The target is a bacterial LIM zinc-binding domain-containing protein.

Target sequence: MADWRLFNQENYLKDQRLKFQSFVIEHESWDHDHCSFCFARISPYDIEVAYCTEDGHHWICPDCYEDFKDQFNWTLIKE

Starting antibody Fv, with heavy (H:) and light (L:) chains each numbered sequentially: VH: DVQLQESGPGLVKPSQSLSLTCSVTGYSIKRGYDWSWIRQFPGNKLEWMGYISYDGNTLFNPSLKSRFSITRDTSKNQFFLKLNSVTTEDTATYYCTRGQFGQGLFLFWGQGTSVTVSS VL: DIQLTQTTSSLSASLGDRVTISCRASQDILGFLNWYQQKPDGTVKLLIYYTSHLQSGVPSRFTASGSGRDYSLAISNLEQEDIATYFCQQNLEPPYTFGGGTKLEIK

Co-folded model of the target and the binder:
């Protein structure tokens, strides 16, 4: 493995359906998230537009999406 | 912001069970992360005890064998440790943490709660 | 289990100094080495992940490097707030393990 970001990621991210969306603070108790690959902070004040799994649990920043999209067979969806 | 707060008894007798609660505010324990217990012994040594993931799956340090479990109450946004058959060697400060999913990387820590095991 | 050794248990330095804290793993950990700061009041925070990546909000005077089994944390231009104990931690595989810590004091 040449890229440290890929370690232990296939089990839950391969073949996922992703929404491309702005991170919006819907609750004061949920004001941020982190990229699953590089751990960069996702929020209205950091990386504000990113990809999220359909179930809402995992976020992927634009750079990691572009780097890994072919490898993980992601499908972009509209909700 | 995410905040984690440990609570429970500060003194436990040998052979009894230790139970601690981590109360989480600012983030749902059902969302995308691993929720761990880490303890610090006298002399500063840190030990990762185990986690419960957002989906309810658990992983425990083998050093604790079958003595240790983690459960949660998602309606209260709390997760718990239970450590059975404690000895004085379980005297430590106990921390709860939020970790990056599947990574063993602990971004947010509680303030810690001191537990002494003494007769 | 992967053991991490911080051979220096305490370190004394002056304000403005540069210090280096070492961590050695019992096996190659492929760069999966993180650094934590524990303040005297017990507060713990992540400083650096995956060898050299600086966590958000951490001052740039913290740097780190390493590979294989050997890793180091460097703190430049020491400030009073840097009084703490510094721990390395590996996340290559569970059980996740920590070094014994290096306590930094400023004279």
């Amino acid at each position: 493995m040449a890229d440290w970001r890929l370690f232990n990621q296939e089990n839950y991210l391969k073949d996922q359906r992703l929404k491309f969306q702005s991170f919006v603070i819907e609750h004061e108790s949920w004001d941020h998230d982190h990229c699953s690959f590089c751990f960069a902070r996702i929020s209205p004040y950091d990386i504000e537009v990113a990809y999220c799994t359909e179930d809402g649990h995992h976020w992927i920043c634009p750079d990691c999406y572009e780097d890994f999209k072919d490898q993980f067979n992601w499908t972009l969806i509209k909700e | 912001d995410v905040q984690l707060q440990e609570s429970g008894p500060g003194l436990v007798k040998p052979s009894q069970s230790l139970s601690l609660t981590c109360s989480v505010t600012g983030y749902s324990i059902k969302r995308g992360y691993d929720w761990s217990w880490i303890r610090q012994f006298p002399g500063n040594k840190l030990e990762w005890m185990g986690y419960i993931s957002y989906d309810g799956n658990t992983l425990f340090n083998p050093s604790l064998k079958s003595r240790f479990s983690i459960t949660r109450d998602t309606s209260k946004n709390q997760f718990f440790l239970k450590l059975n058959s404690v000895t004085t060697e379980d005297t430590a400060t106990y921390y709860c943490t939020r970790g990056q999913f599947g990574q063993g990387l602990f971004l947010f820590w509680g303030q810690g709660t001191s537990v002494t095991v003494s007769s | 289990d992967i053991q991490l050794t911080q051979t220096t248990s305490s370190l004394s330095a002056s304000l403005g100094d540069r210090v280096t804290i070492s961590c050695r793993a019992s096996q190659d950990i492929l760069g999966f080495l993180n650094w934590y700061q524990q303040k005297p009041d017990g507060t713990v925070k992540l400083l650096i992940y995956y060898t050299s990546h600086l966590q958000s909000g951490v001052p740039s005077r913290f740097t780190a490097s390493g590979s294989g089994r050997d890793y180091s944390l460097a703190i430049s231009n020491l400030e009073q707030e840097d009084i703490a104990t510094y721990f390395c931690q590996q996340n290559l595989e569970p059980p996740y393990t920590f070094g014994g810590g290096t306590k930094l004091e400023i004279k």

All structures and outcomes here are computed: a structure prediction model's assessment of the interface decides each comparison, with no experiment behind it.

The first candidate, H:G26N + H:Y33I + L:L92F, ranks worse than the starting design. In CDR-H1, H:G26 only grazes target S29 and W30, while H:Y33 hydrogen-bonds to target D33 and the H34 backbone. L:L92, in CDR-L3, rests on target F7. Isoleucine cannot supply tyrosine's hydroxyl, a plausible cost, but the model cannot place this variant reliably. The start remains the working design.

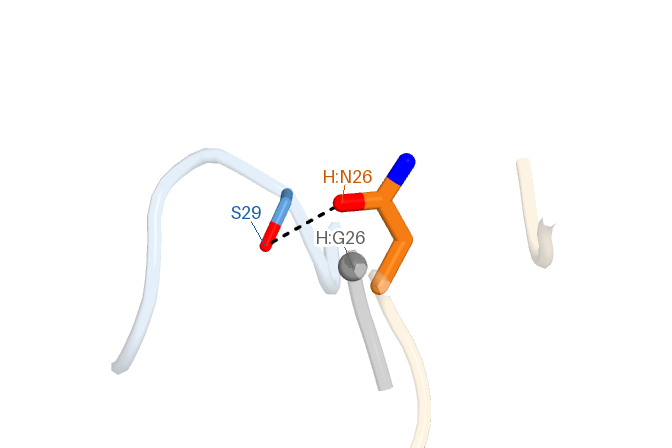
H:G26N beside target S29, with the old side chain gray, the new one orange and target residues blue. Here and below, any dashes link polar atoms that lie close in one sampled model; only those that persist from model to model count as bonds in the text.

H:F101D + L:F32W also lowers predicted affinity. H:F101, in CDR-H3, lies against target Y12 and H58, and L:F32, in CDR-L1, against target F7. The new complex is too uncertain to read, though a small carboxylate seems an unlikely substitute for a ring among aromatic neighbors.

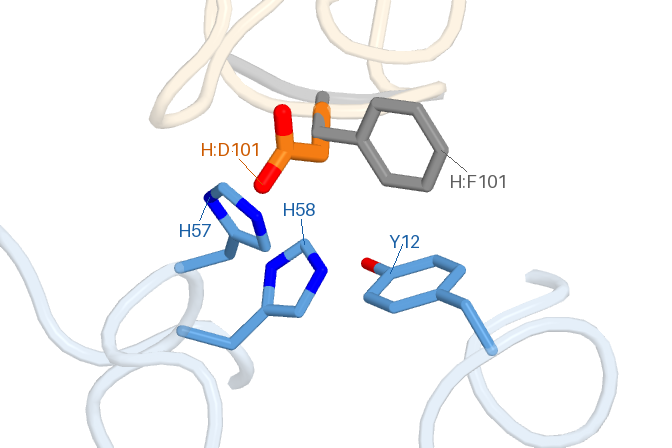
H:F101D with target Y12, H57 and H58.

With H:Q103W + L:F32Y, predicted affinity is higher. H:Q103, in CDR-H3, touches target F39 and hydrogen-bonds to the F7 backbone. Tryptophan spreads across target R5, F7 and F39 and bonds to the S36 backbone instead, so a broad ring with an NH donor appears to suit this patch. L:Y32 stays on target F7 and adds a bond to the L6 backbone, although L:L92 loses touch with F7. Both substitutions enter the working design.

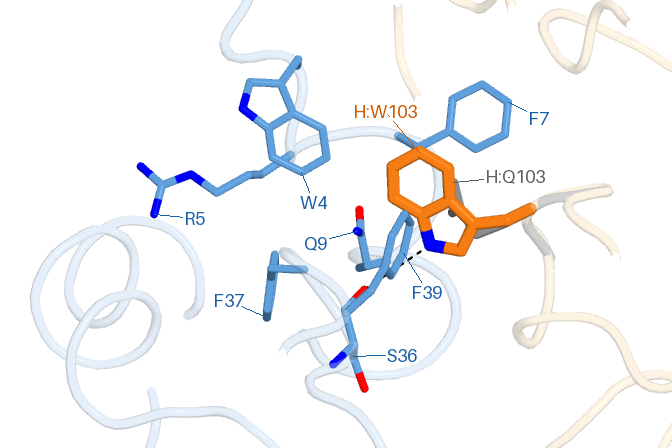
H:Q103W among target W4, R5, F7, Q9, S36, F37 and F39.

H:Q100P + H:W103R gives a poorer predicted binder. In CDR-H3, proline keeps H:Q100's contact with target F39 but not its hydrogen bond to the C35 backbone. H:R103 bonds to the backbone at target W4, S36 and F37 and touches Q9 and F39, yet gives up R5 and F7. H:Y33 also loses its bond to target H34. The new polar contacts may not repay the lost aromatic packing.

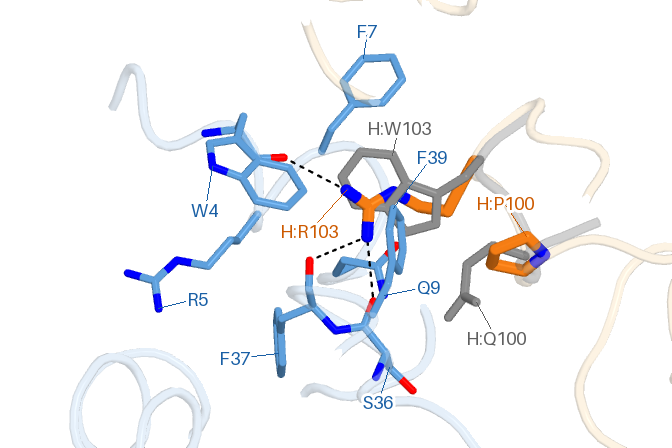
H:W103R and H:Q100P near target W4, F7, S36, F37 and F39.

The pair H:R31I + H:L107D ranks higher. In CDR-H1, H:R31 lies on target W30 and bonds to the G56 backbone; isoleucine drops that bond and fits against both W30 and H57, a reasonable setting for a compact hydrophobic group. In CDR-H3, the contact made by position 107 moves from target H34 to F39, which does not obviously explain a benefit from aspartate. H:W103 trades target R5 for F37 and C38, and L:Y32 gains packing on target W4 as L:Y49 loses it. Both substitutions are carried forward.

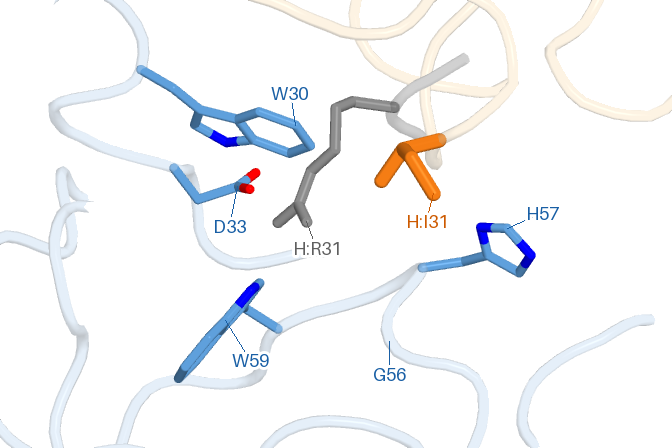
H:R31I with target W30, D33, G56, H57 and W59.

H:Y33W + L:Y32R ranks far below the new working design. H:W33 covers target D33, H34 and F39 but makes neither of the tyrosine's hydrogen bonds. L:R32 bonds to the target backbone at W4 and L6 and still touches F7, but it no longer packs on W4, and neither does H:W103. Lost bonding around target D33 and poorer coverage of W4 could both contribute.

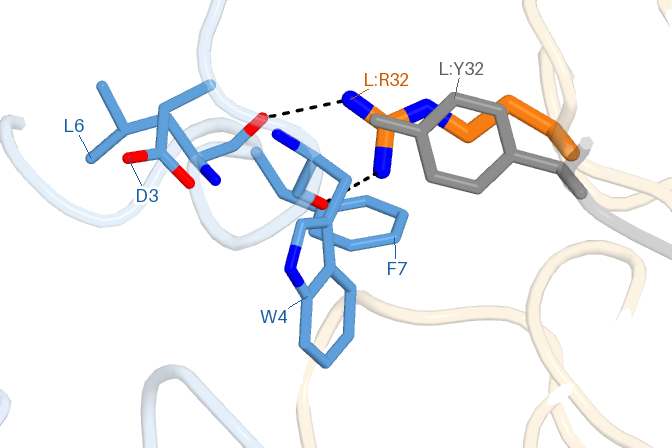
L:Y32R beside target D3, W4, L6 and F7.

By the model, H:Y33F + L:Y49R is much less likely to bind. Phenylalanine removes just the hydroxyl with which H:Y33 bonds to target D33, while arginine puts a charge where the framework residue L:Y49 meets target F39. No dependable pose emerges, and either change could be responsible.

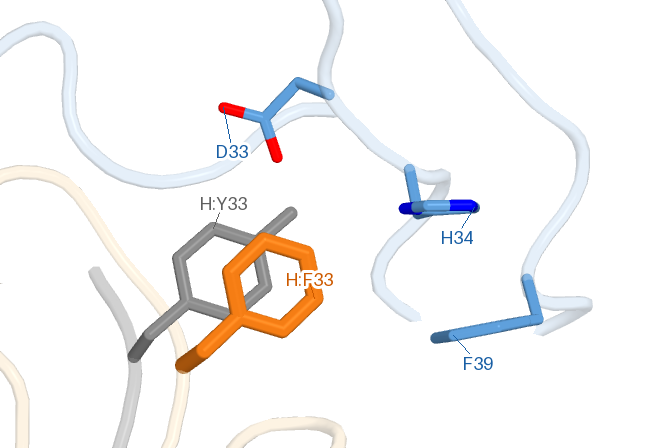
H:Y33F near target D33, H34 and F39.

Predicted affinity drops sharply with H:G32P + L:Y32L. H:G32 hardly reaches target H57 and H58, whereas proline presses on both and on W30. Its CDR-H1 neighbor H:Y27 switches its hydrogen bond from target D33 to the H32 backbone, suggesting a distorted loop, and H:F108 comes off target H32. Leucine at L:32 holds target F7 but loses both the packing and the bond at W4.

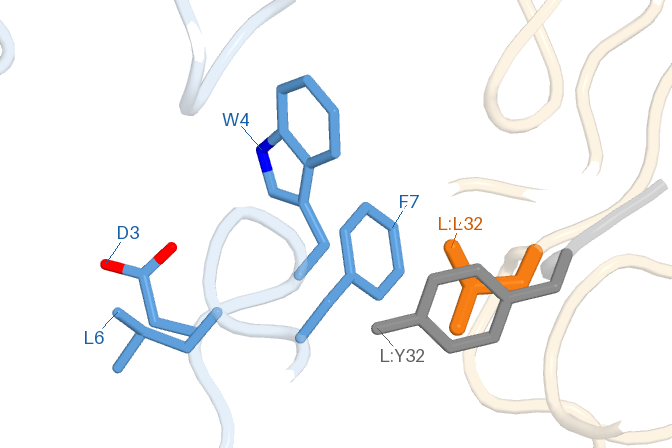
L:Y32L with target D3, W4, L6 and F7.

H:Y54Q + H:L105F is a much poorer predicted binder. H:Y54, in CDR-H2, lies against target H57 and H58 and hydrogen-bonds to the latter; glutamine can bond but has no ring. Phenylalanine enlarges H:L105 of CDR-H3, which already abuts target F39. Lost packing and crowding are only guesses, since the model settles on no clear arrangement.

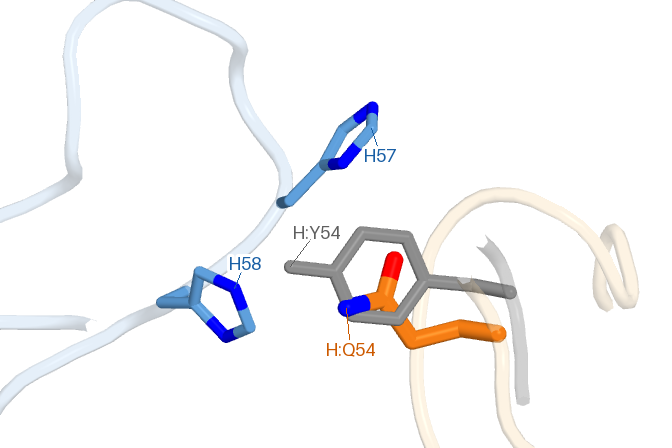
H:Y54Q beside target H57 and H58.

Next, H:F108N + L:N91R ranks lower. H:F108, at the end of CDR-H3, rests on target H32, and asparagine finds no stable partner. L:91, in CDR-L3, only brushes target F7 as either residue. H:W103 also loses target W4 and F7, so the cost may extend beyond the missing ring.

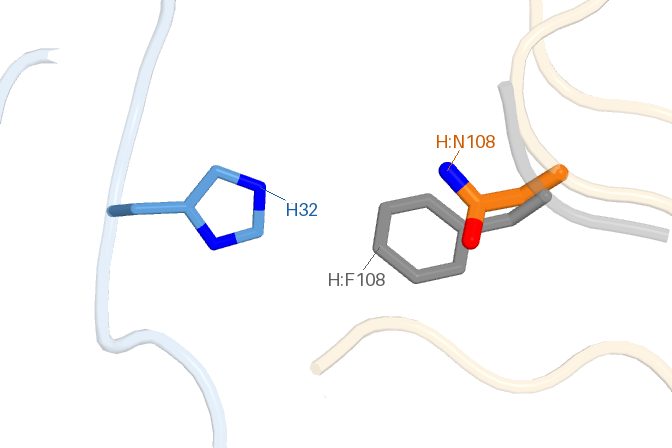
H:F108N next to target H32.

H:Q100P + L:Y32F has lower predicted affinity than the working design. Proline again keeps target F39 without the bond to C35. L:F32 retains target F7 but neither bonds to nor packs on W4, and L:L92 gains a contact with F7 as H:W103 loses one. The L:Y32 hydroxyl may help seat this edge of the interface, though the proline confounds the comparison.

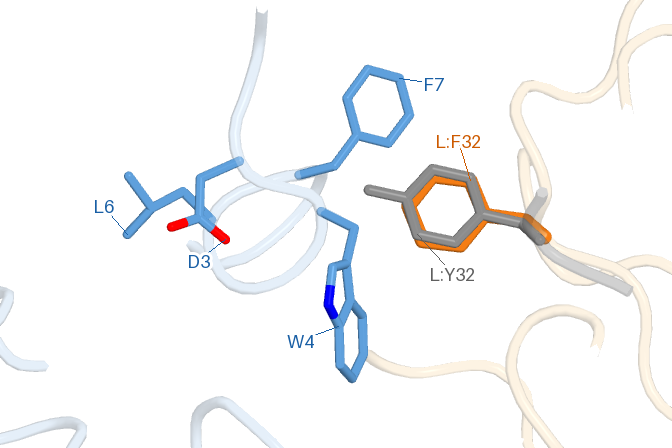
L:Y32F near target D3, W4, L6 and F7.

The candidate H:G26N + H:F101L ranks worse. In the working design, H:G26 makes a backbone-to-backbone hydrogen bond with target W30, which asparagine reduces to a glancing contact. H:L101 still touches target Y12 but not H58, suggesting that a flat ring spans the two better.

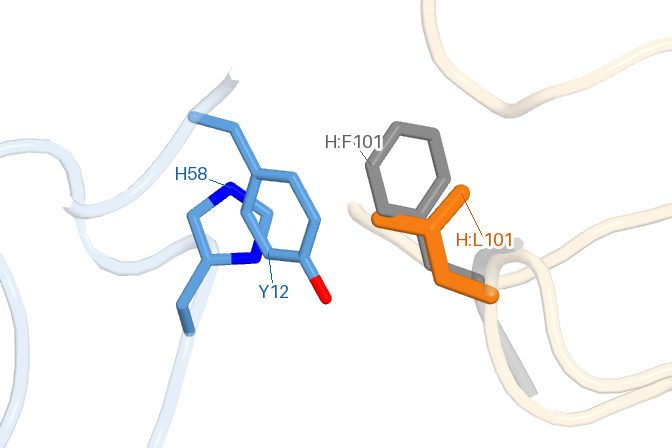
H:F101L with target Y12 and H58.

H:G32R + H:F101L is less likely to bind, by the model. H:R32 forms a salt bridge with target D33, bonds to the H34 backbone and lies on H58. H:L101 touches target Y12 and gains a backbone bond to Q9, but again misses H58. Meanwhile, H:Y54 loses its packing on target H57 and its bond to H58, and H:Q100 shifts its bond from target C35 to S36. The arginine may win its contacts at its neighbors' expense.

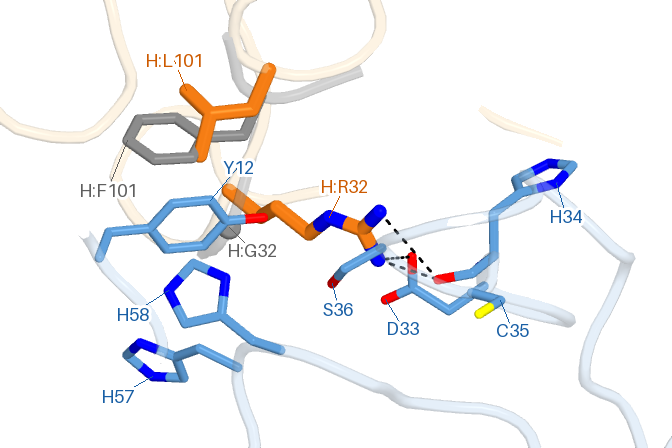
H:G32R and H:F101L among target Y12, D33, H34, H57 and H58.

For H:I31R + H:Q100P + H:W103Q, predicted affinity is far lower. H:R31 returns to bonding with the target G56 backbone and leaves H57, while proline forfeits the bond to target C35. H:Q103 bonds to the target S36 backbone but has none of tryptophan's packing on W4, F7, F37, C38 and F39. That loss is a likely contributor, although nothing isolates it.

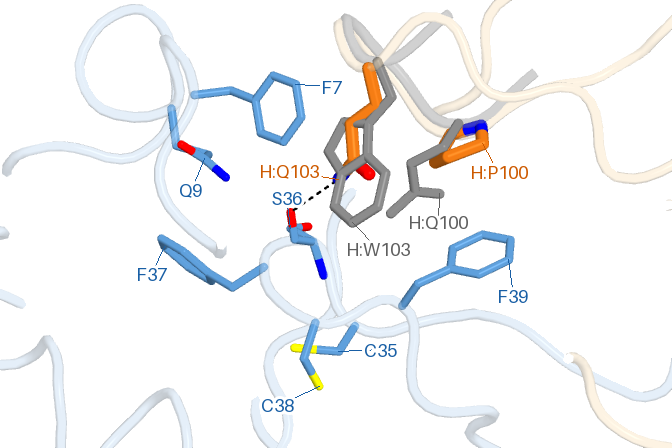
H:W103Q and H:Q100P beside target F7, C35, S36, F37, C38 and F39.

H:G26N + H:R98N + L:Y49W ranks much worse. It replaces the glycine bonded to target W30, shortens a CDR-H3 arginine that only skims target H32 and H34, and enlarges the framework ring against target F39. The predicted pose is unreliable, so contacts cannot show which change matters.

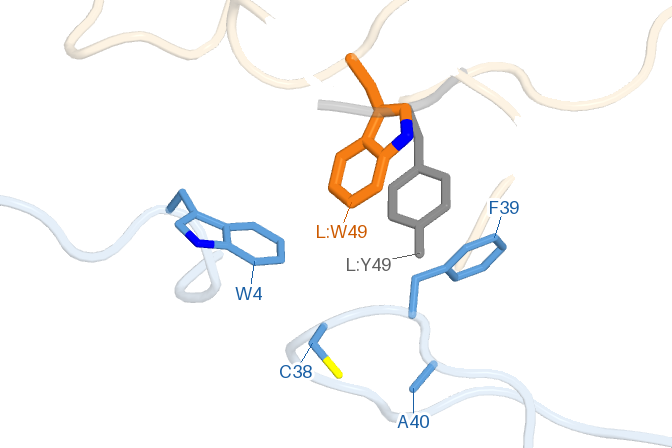
L:Y49W near target W4, C38, F39 and A40.

Introducing H:Y27R + H:F108R yields a poorer predicted binder. H:R27 preserves the packing on target W30 and turns the hydrogen bond with D33 into a salt bridge. H:R108 bonds to target H32 instead of packing on it, but sits near the like charge of R41. That repulsion, along with L:Y32 losing its packing on target W4, may outweigh the new ion pair.

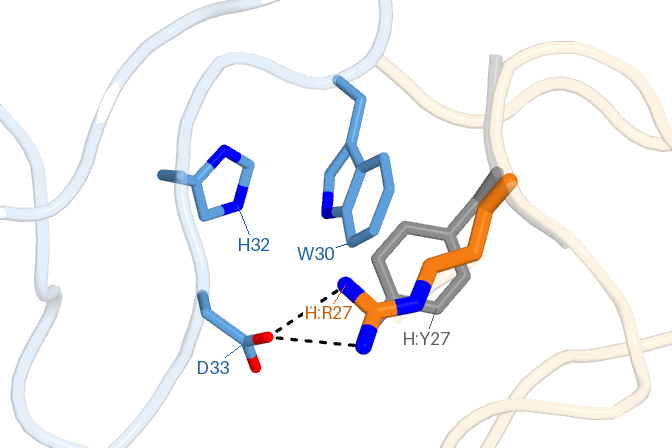
H:Y27R with target W30, H32 and D33.

H:G26E + H:Y27H ranks lower as well. Glutamate loses glycine's backbone bond to target W30 and only grazes E28, S29 and W30. Histidine stays on W30 but has no bond to target D33, perhaps because it is shorter than tyrosine. It gains a backbone bond to target S29 as H:D1 loses one, and L:Y32 again stops packing on target W4.

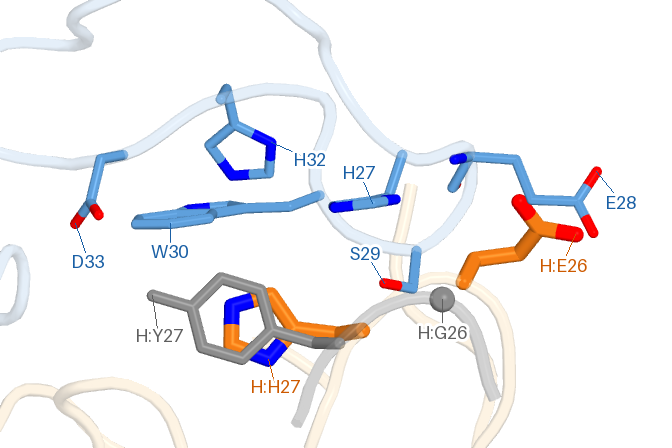
H:G26E and H:Y27H beside target E28, S29, W30 and D33.

H:K30T + H:Q100L + H:F101H is a better predicted binder. H:30, in CDR-H1, scarcely touches target H57 before or after. H:L100 gives up the bond to target C35 and packs on H34 as well as F39. Proline lacks that bond too, so its poorer showing may reflect less packing or a constrained backbone. H:H101 keeps a ring against target Y12 and H58 and adds a backbone hydrogen bond to Y12. H:W103 gains packing on target S36, while L:Y32 loses F7. The substitutions are kept together, and their shares of the gain are unknown.

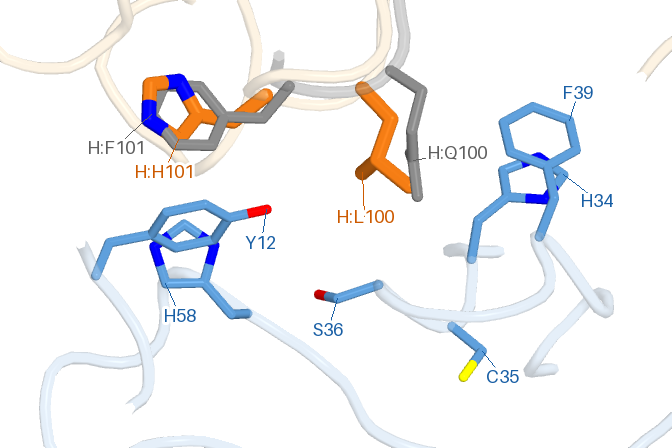
H:Q100L and H:F101H among target Y12, H34, C35, S36, F39 and H58.

The best design overall therefore carries H:K30T + H:R31I + H:Q100L + H:F101H + H:Q103W + H:L107D + L:F32Y. It ranks far above the start, and its modelled interface is confident.

Final sequence: VH: DVQLQESGPGLVKPSQSLSLTCSVTGYSITIGYDWSWIRQFPGNKLEWMGYISYDGNTLFNPSLKSRFSITRDTSKNQFFLKLNSVTTEDTATYYCTRGLHGWGLFDFWGQGTSVTVSS VL: DIQLTQTTSSLSASLGDRVTISCRASQDILGYLNWYQQKPDGTVKLLIYYTSHLQSGVPSRFTASGSGRDYSLAISNLEQEDIATYFCQQNLEPPYTFGGGTKLEIK

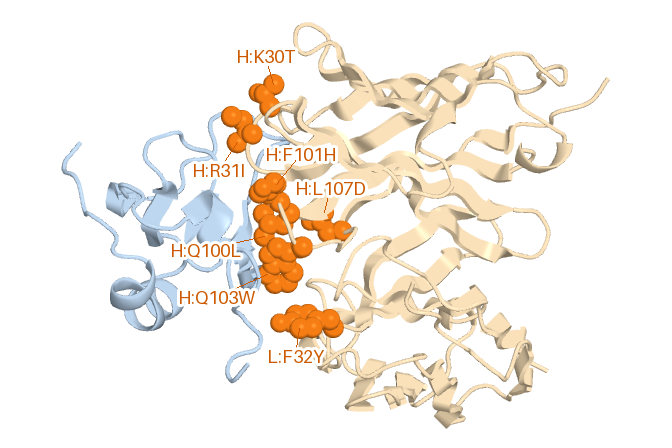
The whole final complex, with the target pale blue, the binder pale orange and side chains that differ from the start as orange spheres.

Since substitutions always come in groups, preferences at individual positions are inferences. The predictions mainly favor covering the target's aromatic residues with rings and hydrophobic side chains. Tryptophan at H:103 spans target W4, F7 and S36 through F39. Leucines at H:100 and H:105, with H:D107 and L:Y49, surround target F39, while L:Y50 and L:H53 lie on target W4. Elsewhere, the model favors isoleucine at H:31 against target W30 and H57, a ring such as histidine at H:101 across target Y12 and H58, and phenylalanine at H:108 on target H32.

Where a hydrogen bond is also available, the predictions favor tyrosine: H:Y27 and H:Y33 for target D33, H:Y54 for target H58, and L:Y32 for the target W4 backbone. They argue against replacing those tyrosines or the glycines at H:26 and H:32, and against proline at H:100. They also discourage adding arginine, as every candidate that does so ranks lower, even when it forms a salt bridge with target D33.